The target is a response regulator receiver domain-containing protein from Flavobacterium.

Target sequence: MNKNFIVVDDDSVNNLICRKVIKLVFPEADVLTFTNPEKALLFIKSIYTYSPGKTTIVLLDINMPILSGWDFLEEFEGFDTDVKERLKIYMLSSSTDQLDKDRANENKNVRGYIEKPLCKDSIAKIVF

Starting minibinder sequence: SMTNRELVADIGGYLSAYMSGDATKDEFKELKRLMKILGKRLGVDDSSLDTVSDDDYKDTEEVSNKLVDLFLALIAKYDSQ

Predicted starting complex, target first:
């Protein structure tokens, strides 16, 4: 029963930190990281179309160039319902902006909002 | 021999293991082998693999990007048939 994580953040250092923190809490977790959100979307769609995908937690950075976390969520909304139900998205941001938190809370595909840096307590609270 | 559907599924699994940092050298060699087989069958340019040695089995961002790009190209061609 391996936990599955995808981390989408244009900052490769943060992706490395997230992988390490996740593995501290779930040593056998499968953790994929992407610095390009468009590639992440295409990869997710491809895997769930051609291989049955496992339930997966997505940690999604908000502030990314070209395609933001909000743009990612807009594209994700167009995915098939059975794909969307297997992907549990948490926004990951260093922002304390209440507008960002409110926007995350209003999106039906978003399960939570996590402030950077990722810590073990935040990962332990994720509901699978 | 393996069908194209089976190749896509196995490549996806091996690629996910590589990106998770869990791939062994043998698993990485198998990933590259399967990608070359499917690329030849589908007529997809797999020349990006020419720059990836069997010793690159430790996950790096550069290699991961090349492999993901090739995987997406394979899927696009497979899906079009």
């Amino acid at each position: 029963m391996n936990k599955n994580f995808i981390v989408v953040d244009d900052d490769s250092v943060n992706n490395l930190i997230c992988r390490k923190v996740i593995k501290l809490v779930f040593p056998e977790a499968d953790v994929l990281t992407f610095t390009n959100p468009e590639k992440a979307l295409l990869f997710i769609k491809s895997i769930y179309t051609y291989s049955p995908g496992k339930t997966t937690i997505v940690l999604l950075d908000i502030n990314m160039p070209i395609l933001s976390g909000w743009d990612f969520l807009e594209e994700f909304e167009g995915f098939d319902t059975d794909v969307k139900e297997r992907l549990k998205i948490y926004m990951l941001s260093s922002s304390t902006d209440q507008l960002d938190k409110d926007r995350a809370n209003e999106n039906k595909n978003v399960r939570g909002y996590i402030e950077k840096p990722l810590c073990k307590d935040s990962i332990a609270k994720i509901v699978f | 021999s393996m069908t194209n559907r089976e190749l896509v599924a196995d490549i996806g699994g091996y690629l996910s293991a590589y990106m998770s940092g869990d791939a062994t050298k043998d698993e990485f060699k198998e990933l590259k082998r399967l990608m070359k087989i499917l690329g030849k069958r589908l007529g997809v340019d797999d020349s990006s693999l020419d720059t990836v040695s069997d010793d690159d089995y430790k996950d790096t961002e550069e290699v991961s990007n090349k492999l993901v790009d090739l995987f997406l190209a394979l899927i696009a061609k497979y899906d079009s048939q």

Every structure and every effect on binding described here was computed, and none was measured.

Round 1 tried p.Asp59Tyr in a binder loop, where the aspartate formed a salt bridge with target Arg19. Applied to this binder, the mutation was predicted to be highly beneficial for binding, and it was carried forward. The tyrosine only grazed target Arg19 and Thr33. The salt bridge was apparently dispensable, but such light contacts did not explain the size of the gain.

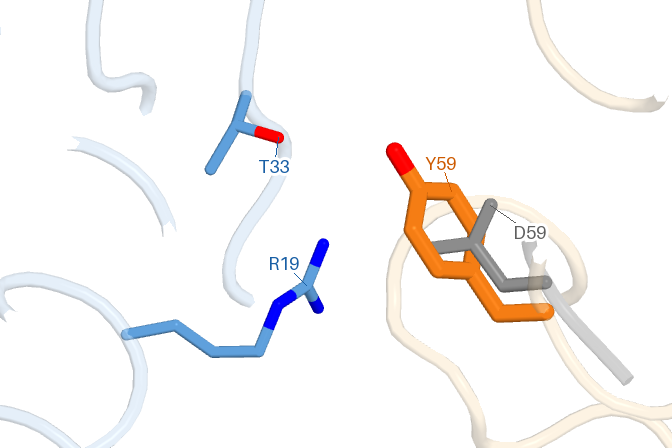
The p.Asp59Tyr site with target Arg19 and Thr33, showing the old side chain in gray, the new one in orange and target residues in blue. Only one of the repeated predictions is pictured each time, with dashes for its possible hydrogen bonds; the description keeps to bonds found in a majority of the models.

Round 2 combined p.Leu15Ser + p.Phe71Tyr. Binder Leu15, in helix 1, rested against target Phe43, while binder Phe71, in helix 4, lay against target Phe43, Ser46 and Ile47. The variant was predicted to bind less strongly than the running best. The tyrosine kept the same neighbors, but the serine made no lasting contact. Both mutations added polarity at a largely hydrophobic patch, so either could have contributed.

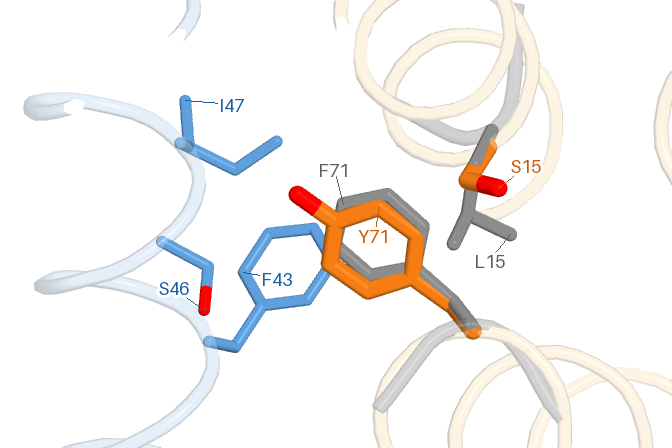
The p.Leu15Ser + p.Phe71Tyr sites with target Phe43, Ser46 and Ile47.

Round 3 made p.Ala9Trp in helix 1, where the alanine lightly brushed target Tyr50 and Ser51. Introducing it sharply lowered the predicted affinity. The binder could no longer be placed reliably on the target, leaving no new contacts to interpret. Possibly the space that held a methyl group could not take an indole ring.

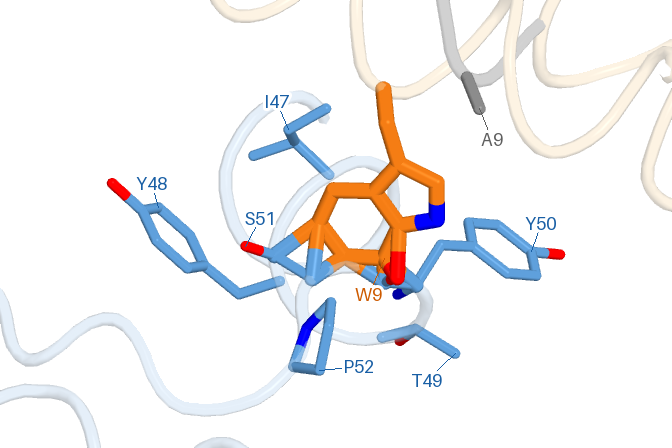
The p.Ala9Trp site beside the target stretch from Ile47 to Pro52.

Round 4 reversed a loop charge with p.Asp22Lys. The aspartate had a salt bridge to target Lys23 but also sat near the negative charge of target Asp30. The computed verdict was stronger binding, and the mutation joined the running best. The lysine lay against target Asp30, formed a salt bridge with it and hydrogen bonded to the backbone of target Glu28. Turning repulsion into attraction probably helped. Elsewhere, binder Glu61 gained a hydrogen bond to target Ser12, and binder Ser20 lost one to the backbone of target Val31.

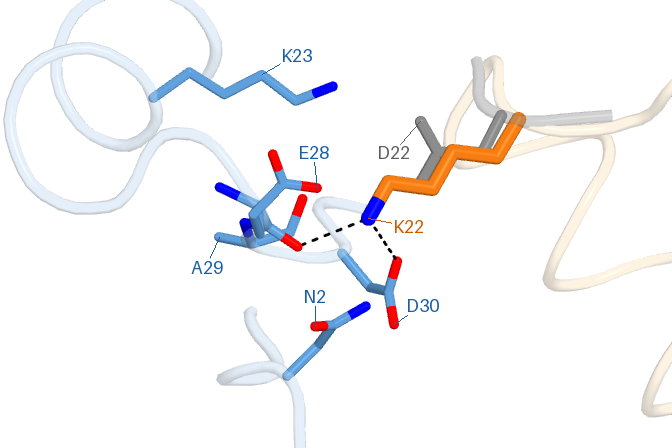
The p.Asp22Lys site with target residues including Lys23, Glu28 and Asp30.

Round 5 paired p.Arg5Thr + p.Glu61Thr. The helix 1 arginine leaned on target Tyr50 and hydrogen bonded to its backbone, and the helix 4 glutamate had its bond to target Ser12. As modeled, the pair appeared to impair binding severely. Neither threonine kept a stable contact, probably for lack of reach, though the cost could not be divided between them.

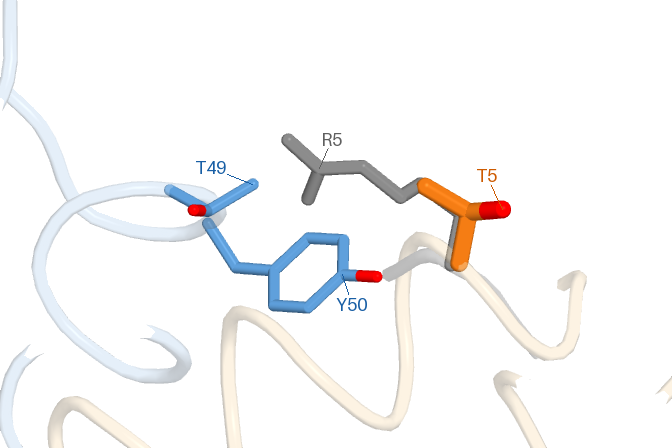
The p.Arg5Thr site with target Thr49 and Tyr50.

Round 6 took p.Phe71Tyr alone, changing the ring that sat against target Phe43, Ser46 and Ile47. It was predicted to be very detrimental to binding. The tyrosine touched the same residues, while binder Glu61 lost its bond to target Ser12. Since the only chemical addition was a hydroxyl, I suspect this site disfavored burying a polar group without a good partner.

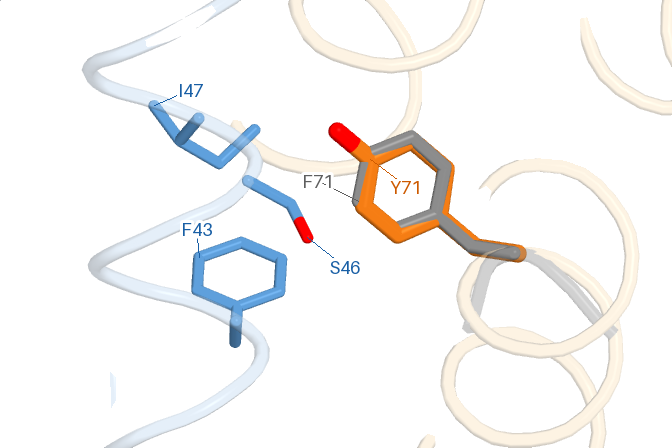
The p.Phe71Tyr site with target Phe43, Ser46 and Ile47.

Round 7 tested p.Leu72Val in helix 4, where the leucine nestled against target Lys39 and Leu42. In the prediction, this variant bound far less strongly than the running best. No trustworthy arrangement of the complex emerged. Valine is shorter and branches at its beta carbon, which suits a helix less well, so both reach and shape may have mattered.

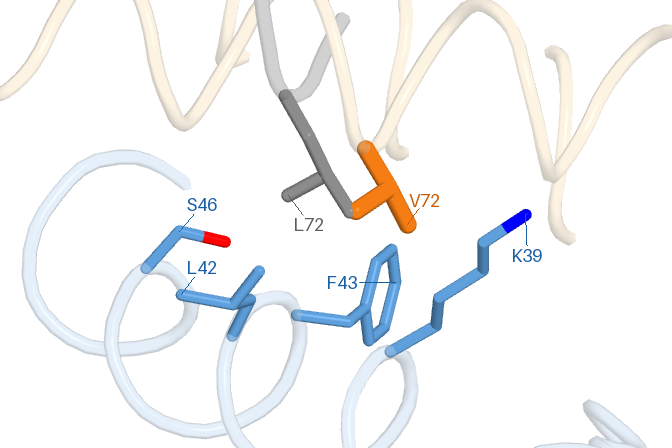
The p.Leu72Val site with target Lys39, Leu42, Phe43 and Ser46.

Round 8 brought p.Ser20Ile into helix 1, replacing a serine that touched target Asp30. The mutation lowered the computed affinity. Isoleucine reached target Leu32 as well as Asp30, but binder Lys22 lost its packing against target Asp30 and its bond to the Glu28 backbone. Binder Arg5 also lost its bond to the backbone of target Tyr50. The extra bulk may have displaced the nearby lysine, costing more than the new contact returned.

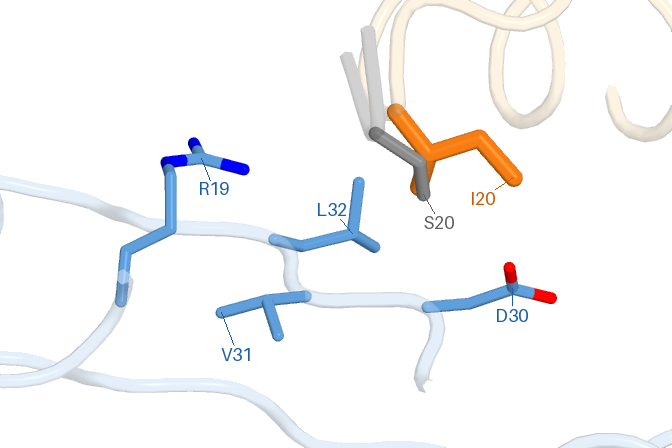
The p.Ser20Ile site with target Arg19, Asp30, Val31 and Leu32.

Round 9 was p.Ser16Gly, at a helix 1 serine that skimmed target Leu32, Phe43 and Ile47. The expectation from modeling was weaker binding. Glycine retained only a faint contact with target Leu32, and binder Glu61 lost its bond to target Ser12. Removing the side chain may have left a small gap, and glycine's flexibility may have loosened the helix.

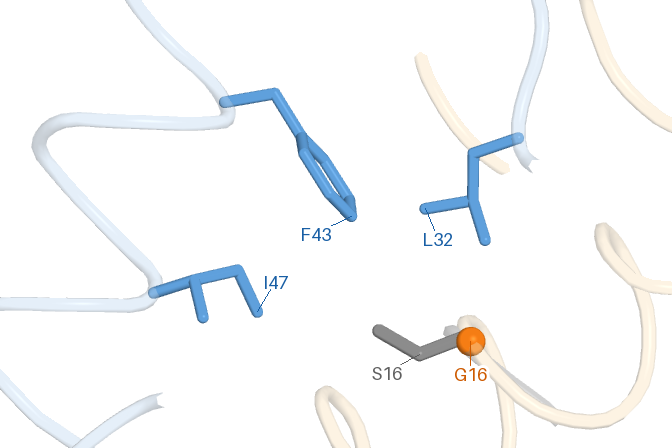
The p.Ser16Gly site with target Leu32, Phe43 and Ile47.

Round 10 returned to the binder serine beside target Asp30 with p.Ser20Asn. When modeled, it appeared to impair binding greatly. The asparagine touched target Asp30 and hydrogen bonded to the Val31 backbone, and binder Val68 picked up target Lys39. However, binder Leu15 stopped packing against target Phe43, as did binder Lys22 against target Asp30, and binder Glu61 lost its bond to target Ser12. As with isoleucine, a larger residue here seemed to disturb its neighbors.

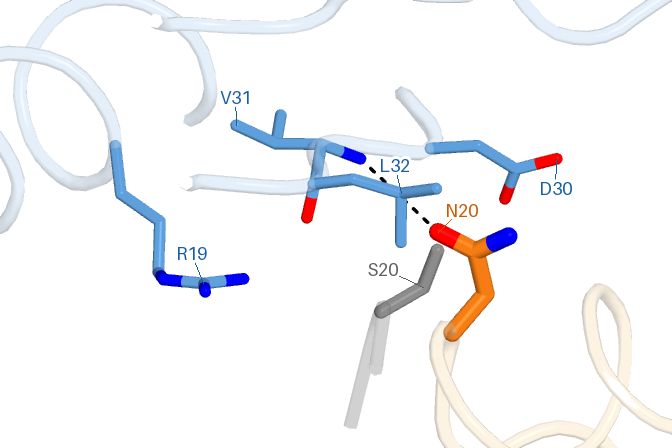
The p.Ser20Asn site with target Arg19, Asp30, Val31 and Leu32.

Round 11 combined p.Lys22Arg + p.Phe71Asn. The lysine engaged target Glu28 and Asp30, and the phenylalanine covered target Phe43, Ser46 and Ile47. Together the mutations were predicted to be strongly detrimental to binding. Arginine kept only the salt bridge to target Asp30, asparagine just grazed target Phe43 and Ser46, and binder Glu61 again let go of target Ser12. Losing the aromatic packing was a plausible cause, but neither mutation was tested alone.

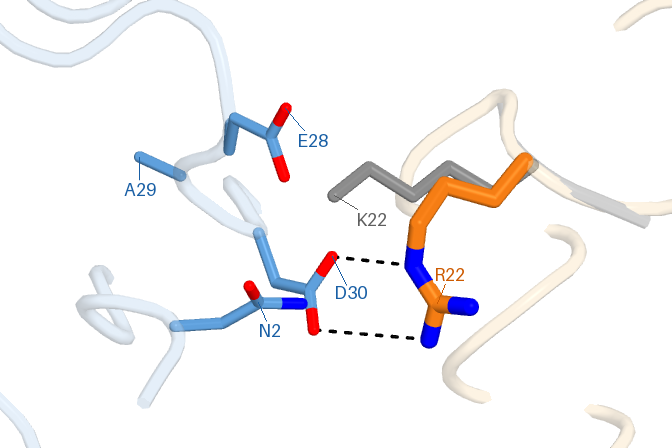
The p.Lys22Arg site with target Asn2, Glu28, Ala29 and Asp30.

Round 12 tried p.Gly12Val + p.Asp79Val. The helix 1 glycine made a glancing contact with target Ile47, and the helix 4 aspartate hydrogen bonded to target Tyr50. The variant was computed to bind much less strongly than the running best. Binder Val12 settled against target Ile47 and Ser51, but binder Val79 hardly reached target Tyr50. Binder Arg5 lost its hold on that tyrosine too, and binder Glu61 lost its bond to target Ser12. Crowding at position 12, the missing hydrogen bond at 79, or both could have been responsible.

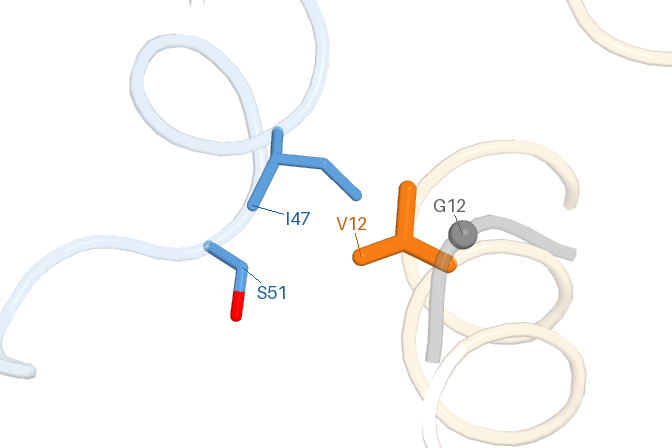
The p.Gly12Val site with target Ile47 and Ser51.

Round 13 swapped isomers with p.Leu72Ile, at the leucine lying against target Lys39 and Leu42. Introducing it lowered the predicted affinity steeply. Isoleucine kept both partners, yet the hydrogen bonds from binder Arg5 to target Tyr50 and binder Glu61 to target Ser12 disappeared. Valine and isoleucine share beta branching, so shape seemed a better explanation than size for both results.

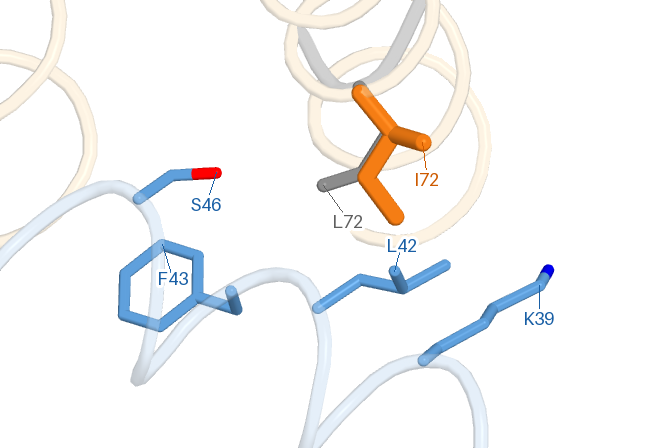
The p.Leu72Ile site with target Lys39, Leu42, Phe43 and Ser46.

Round 14 made p.Asp69Glu in helix 4, lengthening an acid that formed a salt bridge with target Lys39. The prediction was that this weakened binding by a large margin. Glutamate preserved the bridge and added packing against the lysine, while binder Glu61 lost its bond to target Ser12. Those contacts did not account well for so large a drop.

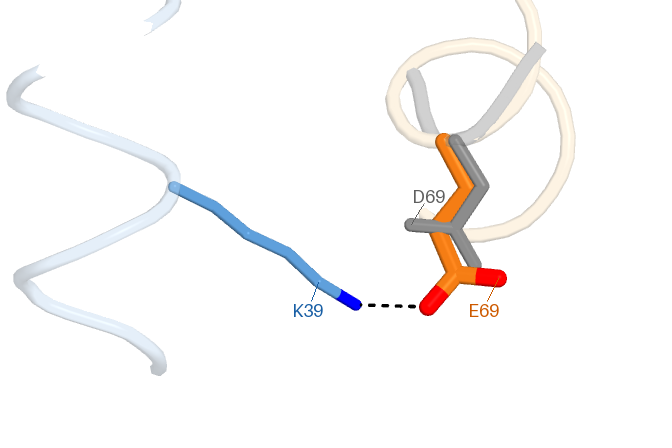
The p.Asp69Glu site with target Lys39.

Round 15 paired p.Ser20Ala + p.Ile75Val. The serine touched target Asp30, and the helix 4 isoleucine rested on target Ser46 and Tyr50. As modeled, the pair appeared to enhance binding, and both mutations entered the running best. Alanine stayed against target Asp30, valine kept only target Ser46, and binder Leu72 now also reached target Phe43. The hydrogen bonds from binder Arg5 to target Tyr50 and binder Glu61 to target Ser12 were lost. Smaller side chains may have let the helices seat better, though neither mutation could be credited separately.

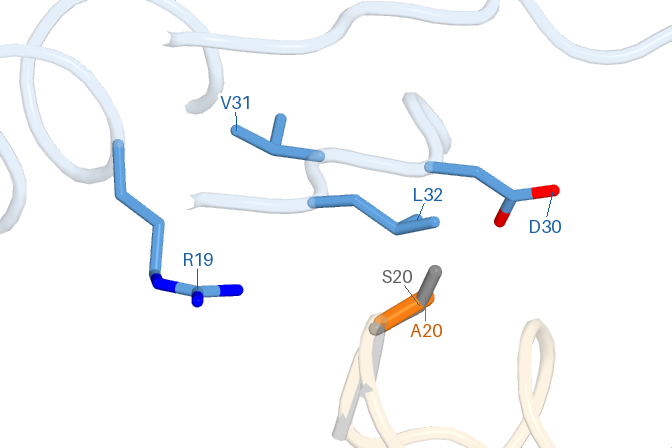
The p.Ser20Ala site with target Arg19, Asp30, Val31 and Leu32.

Round 16 applied p.Val75Trp to the new valine, which sat against target Ser46. It was predicted to be highly detrimental to binding. Tryptophan contacted target Ser46 and Tyr50, but binder Arg5 lost its packing against that tyrosine and a hydrogen bond it had been making to the backbone of target Thr49. Binder Leu72 also came away from target Phe43. The large ring probably wedged neighboring contacts apart.

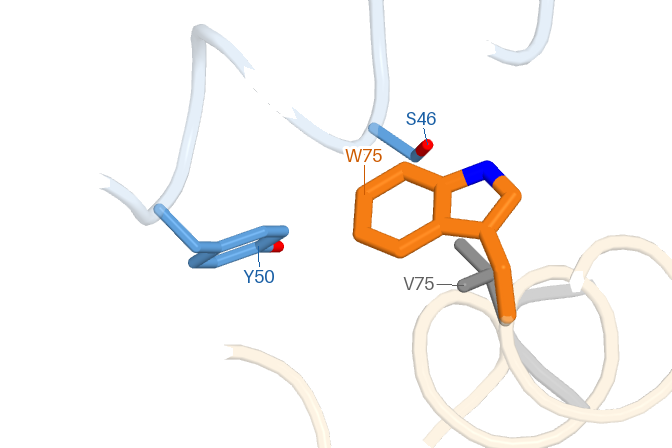
The p.Val75Trp site with target Ser46 and Tyr50.

Round 17 tested p.Glu61Asn, at a glutamate that by then only brushed target Ser12 and Thr35. The variant was predicted to bind about as strongly as the running best, which stayed unchanged. Asparagine made no persistent contact. This suggested a peripheral position, and cautioned against blaming earlier drops on the frequently lost bond to target Ser12.

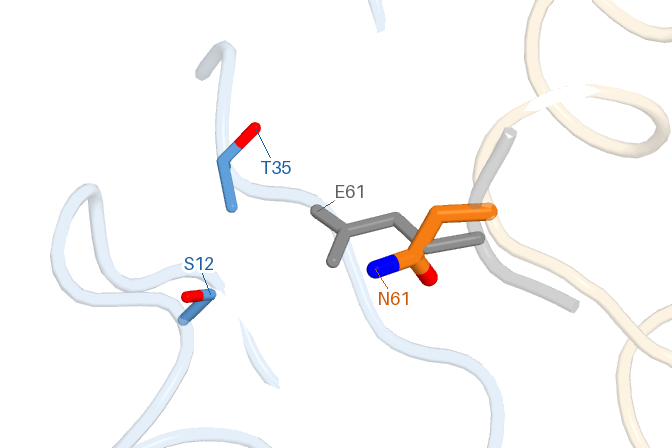
The p.Glu61Asn site with target Ser12 and Thr35.

Round 18 made p.Tyr78Phe in helix 4, where the binder's ring lay against target Tyr50. Introducing it kept the predicted affinity roughly level, and it was not carried forward. Phenylalanine made the same contact, so the ring probably supplied the interaction with little help from the hydroxyl.

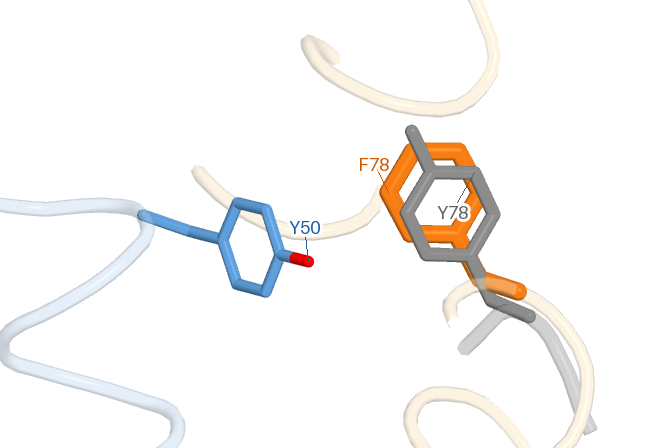
The p.Tyr78Phe site with target Tyr50.

Round 19 tried p.Met19Thr in helix 1, where the methionine stretched across target Leu32, Phe34 and Phe43. The computed result was much weaker binding. Threonine held on to target Leu32 alone. A short, partly polar side chain presumably could not fill the hydrophobic space that flexible methionine had occupied.

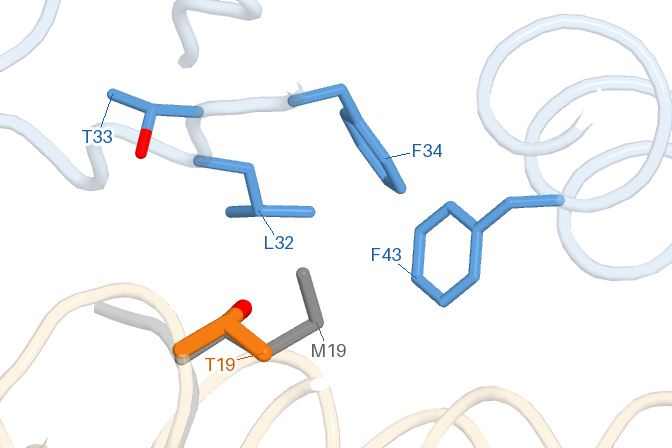
The p.Met19Thr site with target Leu32, Thr33, Phe34 and Phe43.

The best design overall came from round 15 and carried p.Ser20Ala + p.Asp22Lys + p.Asp59Tyr + p.Ile75Val. It was predicted to bind far better than the starting design, with a confidently modeled interface.

Final sequence: SMTNRELVADIGGYLSAYMAGKATKDEFKELKRLMKILGKRLGVDDSSLDTVSDDDYKYTEEVSNKLVDLFLALVAKYDSQ

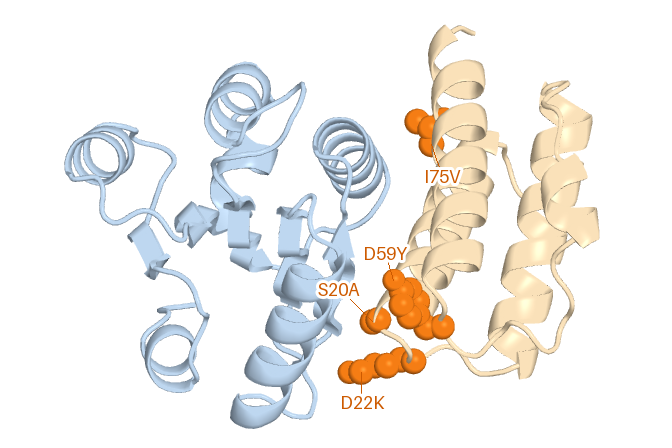
The whole final complex, with the target in pale blue, the binder in pale orange and side chains that differ from the start as orange spheres.

For this target, the predictions favored a binder that covered the hydrophobic surface around target Leu32, Phe34, Leu42, Phe43 and Ile47. Binder Met19, Phe71 and Leu72 carried that packing, joined by Leu15. The preferred side chains were long and nonpolar at 19, aromatic without a hydroxyl at 71, and leucine over its beta-branched relatives at 72. Around target Tyr50, the favored design kept binder Arg5, Val8, Asp79 and an aromatic ring at 78, where tyrosine and phenylalanine did about equally well.

Among the charged contacts, the predictions favored binder Lys22 opposite target Asp30, and aspartate over glutamate at binder position 69 opposite target Lys39. They also strongly preferred tyrosine to aspartate at binder position 59, for no clear structural reason. Alanine at 20 and valine at 75 were favored as a pair. The binder changes to avoid were tryptophan at 9 or 75, larger residues at 20 and glycine at 16. Where added bulk won a new contact, it often displaced existing ones and lowered the predicted affinity.